A minibinder against a Vibrionaceae Mrp-family ATPase

The surface that the binder covers is the edge of a β-sheet and the helices on either side of it, bordered by polar loops. It belongs to an Mrp-family, Fe-S cluster-containing chromosome partitioning ATPase from Vibrionaceae. All structures and outcomes here are computed, and no assay stands behind them.

Target sequence: MNIPPLNLEVERIYFQVIRNDYKTLAFASTESREGVTSLATAIAQRSLLAGKSTLVVDLNLYHPSLESQGMTTVQSERGLLPNPELVGVAGEHAYFTGIIAPSKRETIMELRRPGSLEAYLEEWHKDYDLVIFDTSPMSRLNANNIPPERVAAAADGTIFVVMAGQTTTAMAAESVKKLNDAGAHILGSVINDKNNPSLKVEILREIGRLKKRLPKLAGKLRKMVLSSHLLSLEI

Starting binder, 76 residues: MSKVDAFVARFEGDDGSEDYELVLFIDDDIDSEDDLEEAREAAREAADEFISRYPEDADLARFLVEAIVESARRRR

Predicted structure:
């Protein structure tokens, strides 16, 4: 999924995240496929359009979300996490600066160490106005994961994303408890409702109802809607 | 002077499969229990609008309002 960075709702979320000079943001979710990466990427691109230096750190080791396009190698004095590099979004020519999910067990274990993420953040903030963490789903226990609640606790604020119909209230409560127990600050929450069709889908559904009465007009409208790039980008 | 921004948002992915419905944020500037209660009422109003459209998600929406309010209170 790719959310346009100029979408008005993305801008509104961005202003809420950035307005009080927040420097580190984590995106967390209970389950996989809750829309965390798409939203995190959209916010990162919106921040860049506003002229803010922005770094996305992929700590979703369950489903790594960023890919390196091999654009730039940047030396790091650290040696445990890779240097920030340009990261391409699949199917687009948009790039942002990111750190790809670590794969070496030694690196993952170091990031679990208390104070490690905070030390990286101190260095990154010398060069970046905003650092965004993408995290593993909170429901997944895995020796190869960095606990999402630990990542969230290192950030200034956490956006908790929940897919209604997939994540129950009980599951969300368990995730919120983990975040609170870790000392994370839940800055905001987004409910993603997979049972709600997009505007394009609703329009196509209404056009389908028209077909019984005005089949020629419905056919033309359907073709126009299916070819419309603006409806795919609209709120 | 609202300390909360709560609204219904819709996003369409490339495949048309995903939509963000309720967005809740509470400002870090909560200075008192009165500010916190004002923020809670505003967030609840936005959640009630969402619930009127999607009553099956009411428990989740109301839980998240309380979770965000509690997080704001803990920051004080």
């Amino acid at each position: 999924m790719n959310i346009p960075p100029l979408n008005l709702e993305v801008e509104r979320i961005y202003f809420q995240v950035i307005r009080n000079d927040y420097k580190t943001l984590a995106f967390a979710s209970t389950e996989s496929r809750e829309g965390v990466t798409s939203l995190a990427t959209a916010i990162a691109q919106r921040s860049l359009l506003a002229g803010k230096s922005t770094l996305v750190v992929d700590l979703n080791l369950y489903h790594p979300s960023l890919e390196s396009q091999g654009m730039t190698t940047v030396q790091s004095e650290r040696g445990l996490l890779p240097n920030p590099e340009l990261v391409g979004v699949a199917g687009e020519h948009a790039y942002f600066t990111g750190i790809i999910a670590p794969s070496k067990r030694e690196t993952i274990m170091e990031l679990r160490r208390p104070g490690s993420l905070e030390a990286y953040l101190e260095e990154w903030h010398k060069d970046y106005d905003l650092v965004i963490f993408d995290t593993s789903p909170m429901s997944r226990l895995n020796a190869n994961n960095i606990p999402p609640e630990r990542v969230a606790a290192a950030a200034d604020g956490t956006i908790f994303v929940v897919m209604a119909g997939q994540t129950t209230t009980a599951m969300a409560a368990e995730s919120v408890k983990k975040l609170n127990d870790a000392g994370a600050h839940i800055l905001g929450s987004v409910i993603n409702d997979k049972n709600n069709p997009s505007l394009k889908v609703e329009i196509l559904r209404e056009i389908g109802r028209l077909k019984k009465r005005l089949p020629k007009l419905a056919g033309k409208l359907r073709k126009m809607v299916l070819s419309s790039h603006l409806l795919s980008l609209e709120i | 002077m609202s300390k909360v921004d709560a609204f219904v948002a819709r996003f369409e992915g490339d495949d048309g499969s995903e939509d963000y419905e309720l967005v809740l944020f509470i400002d870090d500037d909560i200075d008192s229990e009165d500010d916190l209660e004002e923020a809670r009422e505003a967030a609840r109003e936005a959640a009630d609008e969402f619930i009127s459209r999607y009553p099956e998600d009411a428990d989740l929406a109301r839980f998240l309002v309380e979770a965000i309010v509690e997080s704001a209170r803990r920051r004080r």

The binder's second strand pairs with the target's edge strand, Leu22 to target Ile191 and Leu24 to target Ser189. On one side, binder Val23 and Phe25 meet target Ile13. On the other, Leu60, Phe63 and Leu64 of the binder's second helix cover a hydrophobic patch that includes target Phe160, Val162 and Val176. Each mutant is made from the current lead, initially this design, and compared with it.

L24K is a probable impairment. Binder Leu24 makes a backbone hydrogen bond to target Ser189, whereas the lysine only grazes target Leu187 and Gly188. The binder shifts, and its Leu22 also loses the pairing with target Ile191. Lysine has the same backbone groups as leucine, so the likely cause is a charged side chain ill suited to this largely nonpolar seam.

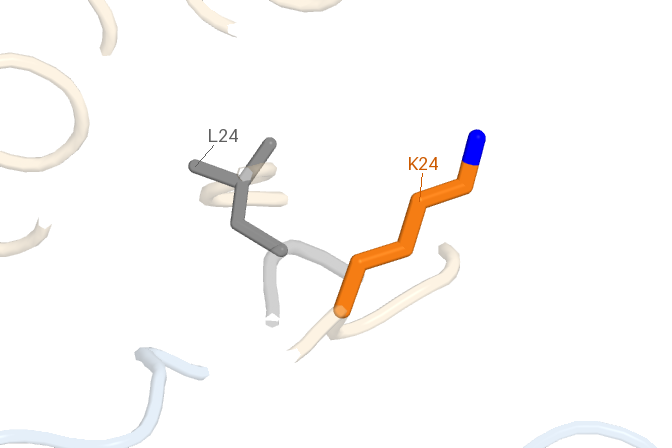
L24K, with the old binder laid onto the new pose and no target residue near enough to draw; close-ups show old side chains in gray, new ones in orange and target residues in blue. The close-ups each come from a single predicted structure, whose polar contacts are dashed; some don't hold up in repeat predictions, and the text doesn't count them.

For the Y20W/Y54W mutant, predicted association is on par with the current lead. Binder position 20, in the second strand, stays marginal. In the loop at position 54, tryptophan turns a glancing approach into hydrogen bonds with target Asp193 and the backbone of Asn196. These bring no net gain, and the lead is kept.

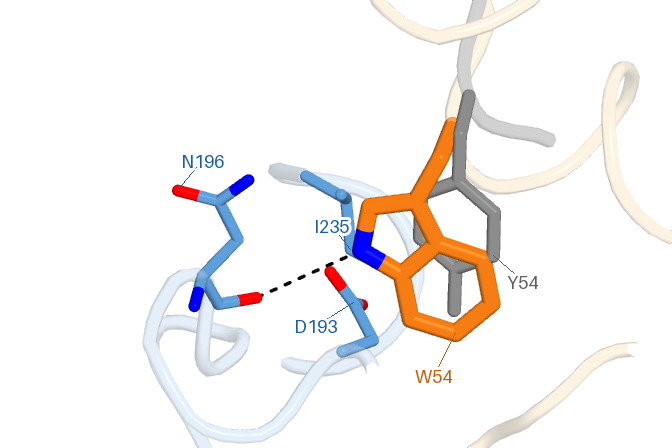
Y54W beside target Asp193, Asn196 and Ile235.

The model suggests that E18Y/D28E does not affect recognition. Binder Glu18 has no lasting partner, while the tyrosine reaches target Glu202. The longer acid at loop position 28 keeps the hydrogen bond to target Tyr22 and exchanges His185 for Asn20. Such trades at the exposed rim may cost about as much as they return.

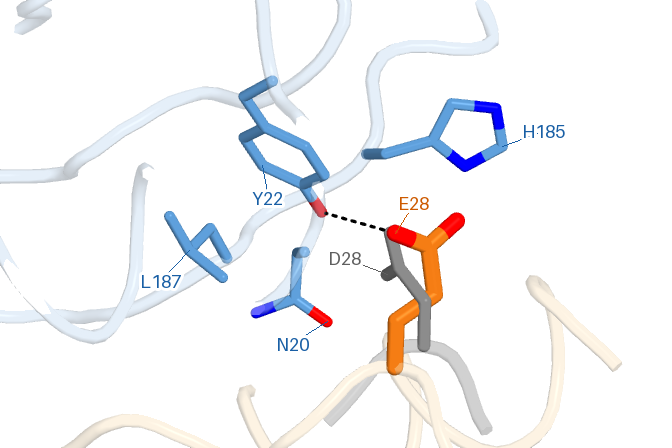
D28E with target Asn20, Tyr22, His185 and Leu187.

V23M leaves the binder's predicted affinity about unchanged. Valine in this strand position rests against target Ile13 and Val190, and methionine keeps both while extending to Glu9. The site evidently has room for a longer side chain, although this flexible one offers no advantage.

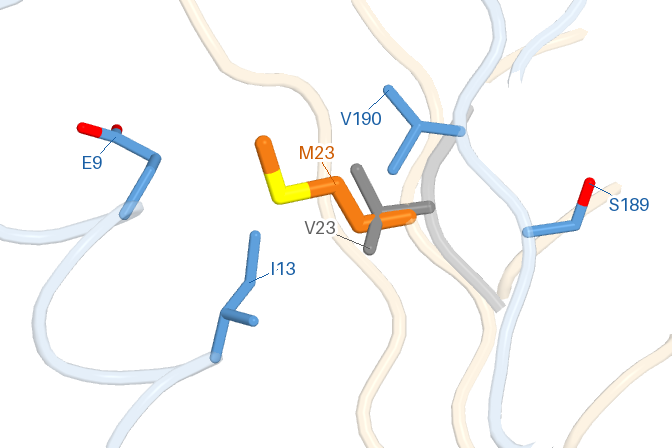
V23M among target Glu9, Ile13, Ser189 and Val190.

The complex with L24Y/F63D is predicted to be far looser than with the current lead. Binder Tyr24 preserves the backbone bond to target Ser189. Phe63, however, spans target Thr169, Ala172, Ala173 and Val176, and aspartate retains only Thr169. The binder moves, taking its Ala67 off target Val176. Replacing a ring with a short, charged group on a nonpolar helix face is the plausible cause, though the tyrosine may contribute.

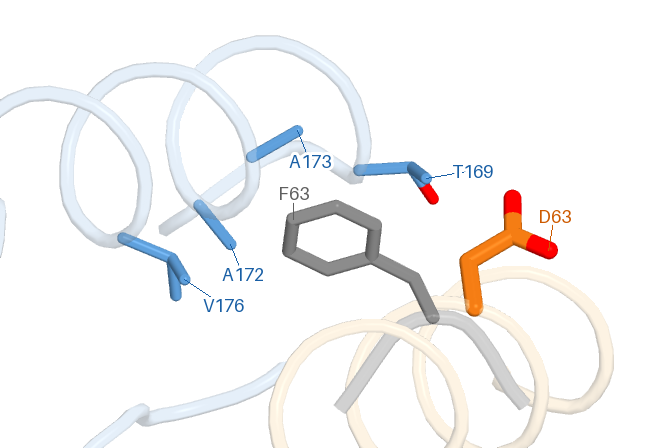
F63D facing target Thr169, Ala172, Ala173 and Val176.

In simulations, the L24K/L64A mutant binds far less favorably than the current lead. The model cannot place it reliably, so its contacts cannot be read. In the lead, binder Leu64 lies against target Phe160, Val162 and Ile191. Since L24K alone does less damage, shortening Leu64 probably compounds the loss by hollowing out the hydrophobic center.

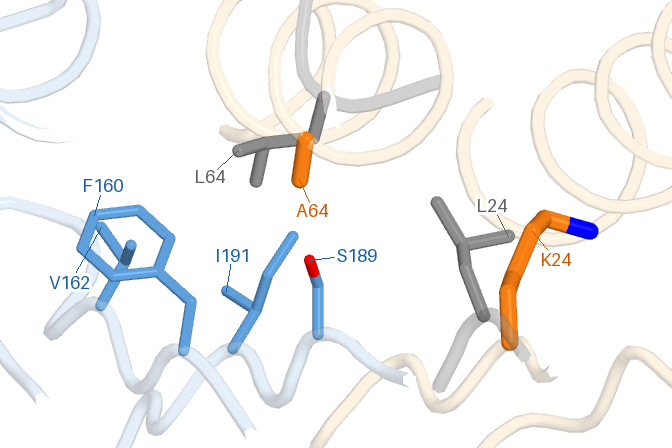
L64A and L24K with target Phe160, Val162, Ser189 and Ile191.

E18M/A67L is probably neutral. Methionine at the previously unengaged binder position 18 merely brushes target Asp193, Asn196 and Ser198. In the second helix, Leu67 touches target Val176 just as alanine does, while binder Leu60 loses contact with target Ala164 and Thr169. The added bulk seems to be accommodated without improving the fit.

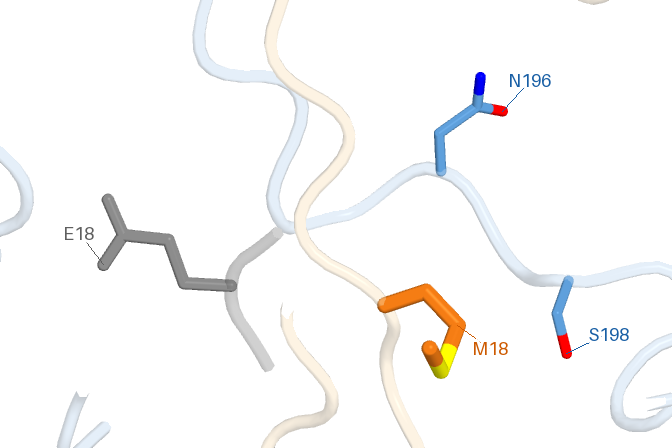
E18M near target Asn196 and Ser198, with the old binder laid onto the new pose.

With I68L, computed association matches that of the current lead. Isoleucine in the binder's second helix lies over target Gly188 and Ser189, and leucine adds Ile186. Either isomer appears able to cover this flat stretch of strand. The starting design remains the lead.

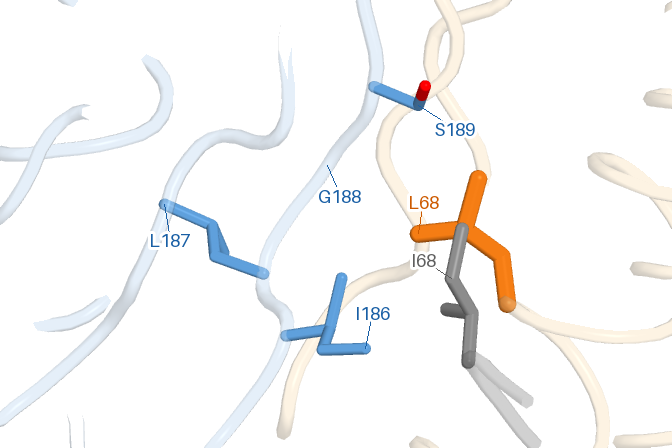
I68L over target Ile186, Leu187, Gly188 and Ser189.

According to the model, F11Y enhances recognition. Phe11, in the binder's first strand, touches target Ile3, yet the tyrosine finds no stable partner. Instead the binder settles differently, bringing its Leu24 against target Ile191 and its Arg75 into a hydrogen bond with the backbone of target Ile186. The benefit may come from this repositioning, since the tyrosine's own contacts do not explain it. This mutant becomes the current lead.

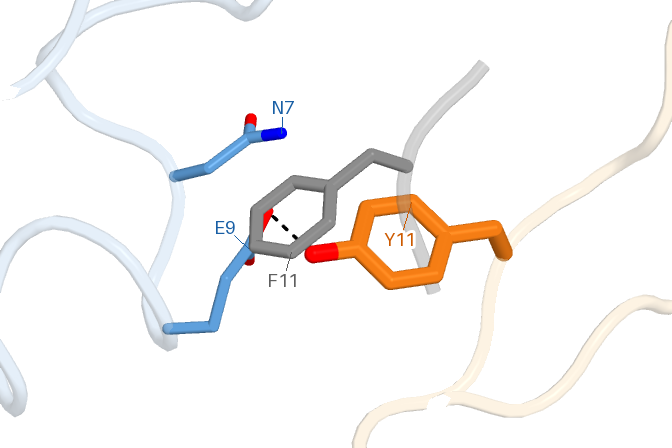
F11Y near target Asn7 and Glu9, with the old binder laid onto the new pose.

Y11F/E56D decreases predicted affinity. The restored phenylalanine touches target Ile3, Asn7 and Glu9, and shortening the acid at binder loop position 56 withdraws it from the like charge of target Asp193. Both look helpful, but binder Leu24 leaves target Ile191. The result fits a preference for Tyr11, though the effect of E56D is not separated.

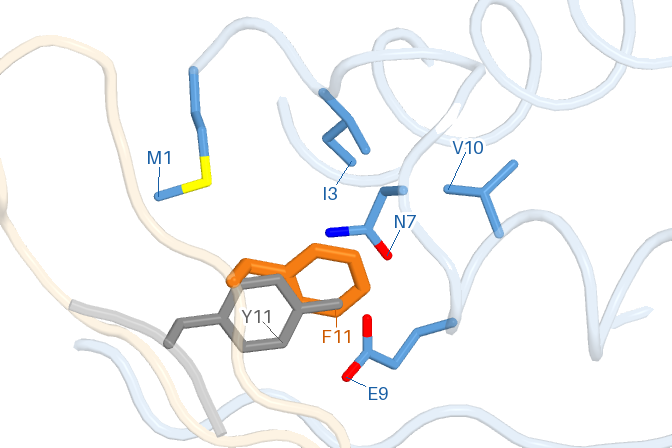
Y11F with target Met1, Ile3, Asn7, Glu9 and Val10.

The complex with M1G is likely no different in strength from the lead's. The binder's terminal methionine only skims target Arg19, and glycine gives up even that. A loose chain end probably has little to lose.

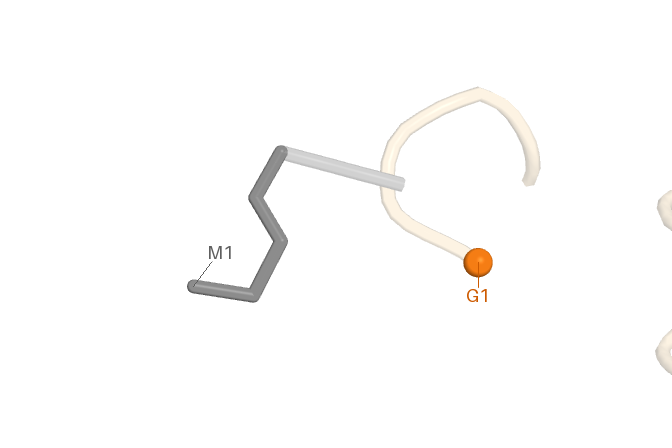
M1G, with the old binder laid onto the new pose and no target residue near enough to draw.

The modelled D19R/Y54R mutant binds more favorably than the current lead. Binder Asp19, in the second strand, hardly reaches target Lys194, whereas arginine hydrogen bonds to the backbone of Asp193 and Asn196 and touches Glu234. At binder position 54, tyrosine simply leans on target Asp193, but arginine forms salt bridges with Asp193 and Glu234 and contacts Ala164. As the binder shifts, its Tyr11 gains a bond to the backbone of target Lys194. Positive charge plausibly suits this acidic patch, though neither substitution is tested alone. Both are carried forward.

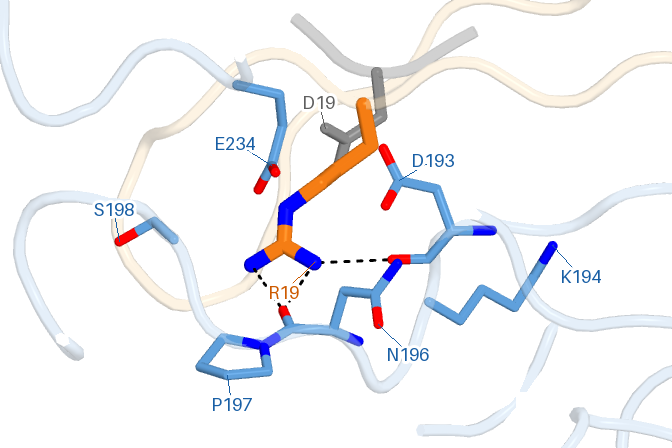
D19R with target Asp193, Lys194, Asn196 and Glu234 among the surrounding residues.

E12I/F50M probably weakens binding. Binder position 12 stays clear of the target with either side chain, and methionine in the first helix meets target Ile191 as Phe50 does. Nearby, binder Arg54 and Asp57 slip off target Ala164. The rigid ring may help brace that loop, but the contacts do not settle which substitution is responsible.

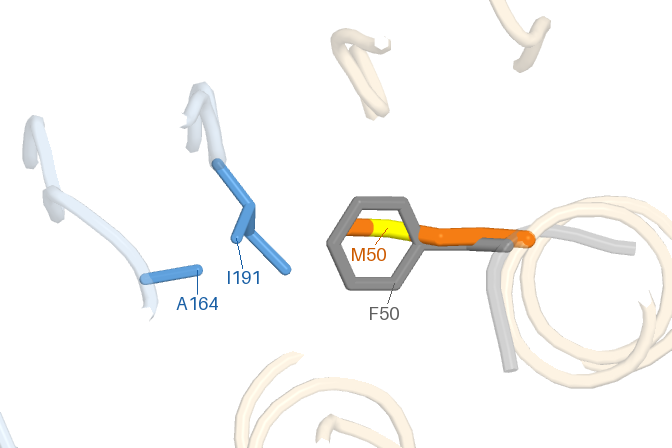
F50M beside target Ala164 and Ile191.

For R54E/D59M, predicted association is strongly disfavored relative to the current lead. Glutamate at binder position 54 disengages, forfeiting the salt bridges to target Asp193 and Glu234, and binder Tyr11 and Arg19 lose contacts along the same target loop. Met59, in the second helix, sits more closely against target Thr169 than aspartate does. Repulsion between acids is the likeliest explanation, although the charge reversal is not isolated.

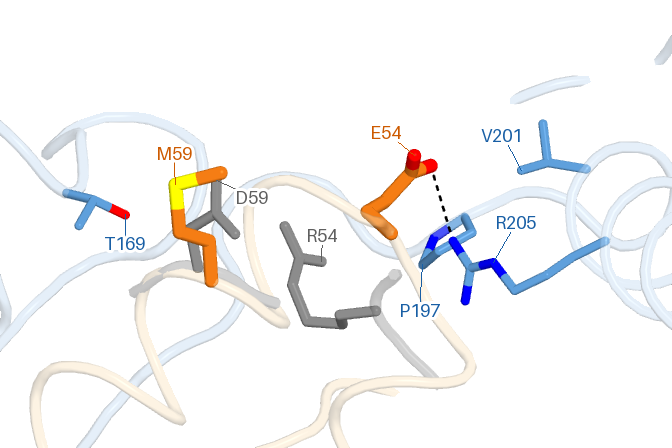
R54E and D59M with target Thr169, Pro197, Val201 and Arg205, the old binder laid onto the new pose.

The model indicates that V23Y/D27S improves recognition. Binder Tyr23 keeps valine's contacts with target Ile13 and Val190 and adds Glu9. In the following loop, Ser27 replaces a salt bridge to target Arg19 with hydrogen bonds to Arg19 and Asn20. Binder Glu21 also gains bonds to the backbone of target Asp193 and Lys194. Methionine at position 23 reaches the same residues without benefit, so the gain may lie in the ring's shape, the serine or both. This mutant is the new lead.

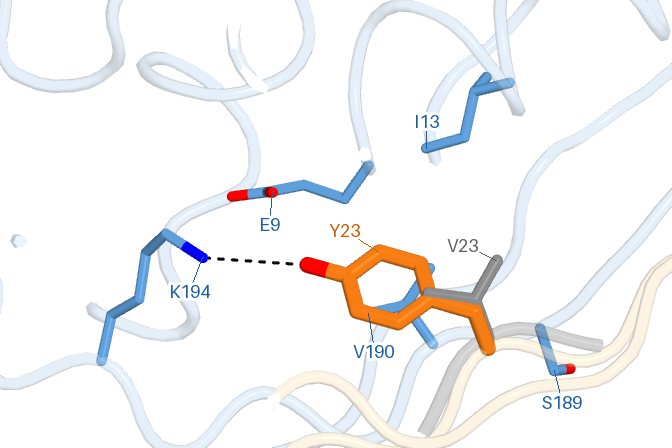
V23Y among target Glu9, Ile13, Ser189, Val190 and Lys194.

S2R/E21Q does not appreciably alter computed affinity. Binder position 2 remains at the fringe of target Gln16 and Arg19. In the second strand, Glu21 has a salt bridge to target Lys194 and bonds to the adjacent backbone, which glutamine exchanges for a hydrogen bond to Asn192. That salt bridge therefore seems dispensable, perhaps because water competes for it.

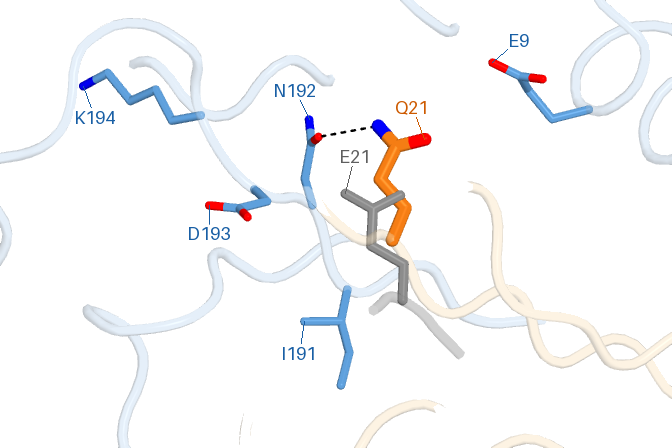
E21Q with target Glu9, Ile191, Asn192, Asp193 and Lys194.

With R75A, the complex is expected to be about as tight as with the current lead. Arginine at the end of the binder's second helix rests on target His185, which alanine scarcely reaches, and binder Asp28 loses its hydrogen bond to the same histidine. This edge of the interface appears to contribute little.

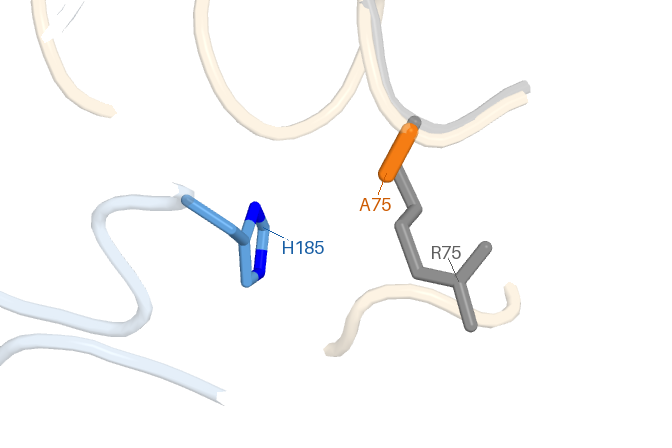
R75A beside target His185.

In simulations, the R19N mutant binds about as favorably as the current lead. Asparagine at binder position 19 still touches target Asp193 but lacks arginine's bond to its backbone, and binder Glu21 loses its bonds to that loop's backbone. A positive charge here is apparently unnecessary, which hints that Arg54 matters more in the arginine pair. The lead is kept.

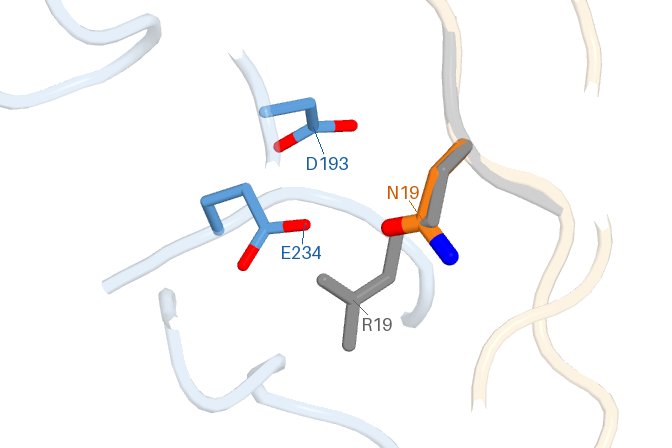
R19N near target Asp193 and Glu234.

The best design carries F11Y/D19R/V23Y/D27S/Y54R. It is predicted to bind far better than the starting design, and its interface is modelled with confidence.

Final binder: MSKVDAFVARYEGDDGSERYELYLFISDDIDSEDDLEEAREAAREAADEFISRRPEDADLARFLVEAIVESARRRR

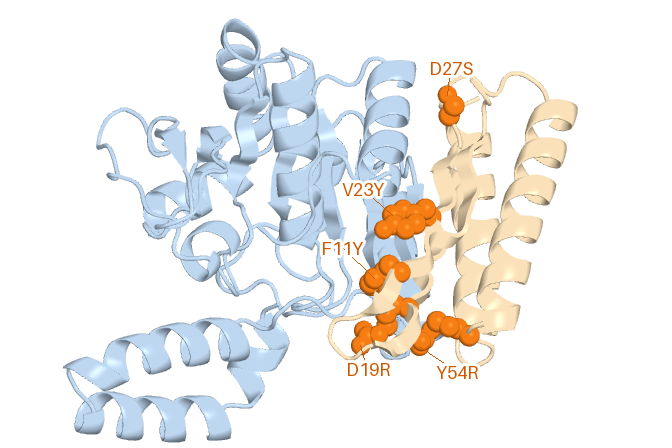
The whole final complex, with the target in pale blue, the binder in pale orange and side chains that differ from the start as orange spheres.

The predictions favor a binder that pairs its strand, through positions 22, 24 and 26, with target Ile191, Ser189 and Leu187, and flanks that seam with hydrophobic side chains. Binder Phe25 covers target Ile13, Leu60 and Leu64 cover the patch formed by target Phe160, Val162 and Ile191, and Phe63 spans the target helix from Thr169 to Val176. Leucine is favored at binder position 24 and, less certainly, phenylalanine at 50.

Around this core, the predictions favor tyrosine at binder position 11, arginine at 54 facing target Asp193, and Tyr23 together with Ser27. Arginine or asparagine serves at binder position 19, and positions 1, 2, 18, 21, 68 and 75 tolerate the substitutions tried. They disfavor lysine at 24 and, judging from paired substitutions, an acid at 54 or 63 and a small residue at 64. Extra contacts at the rim often leave predicted binding unchanged, while the largest losses accompany disruption of the hydrophobic core or of the charge match with the target's acidic loop.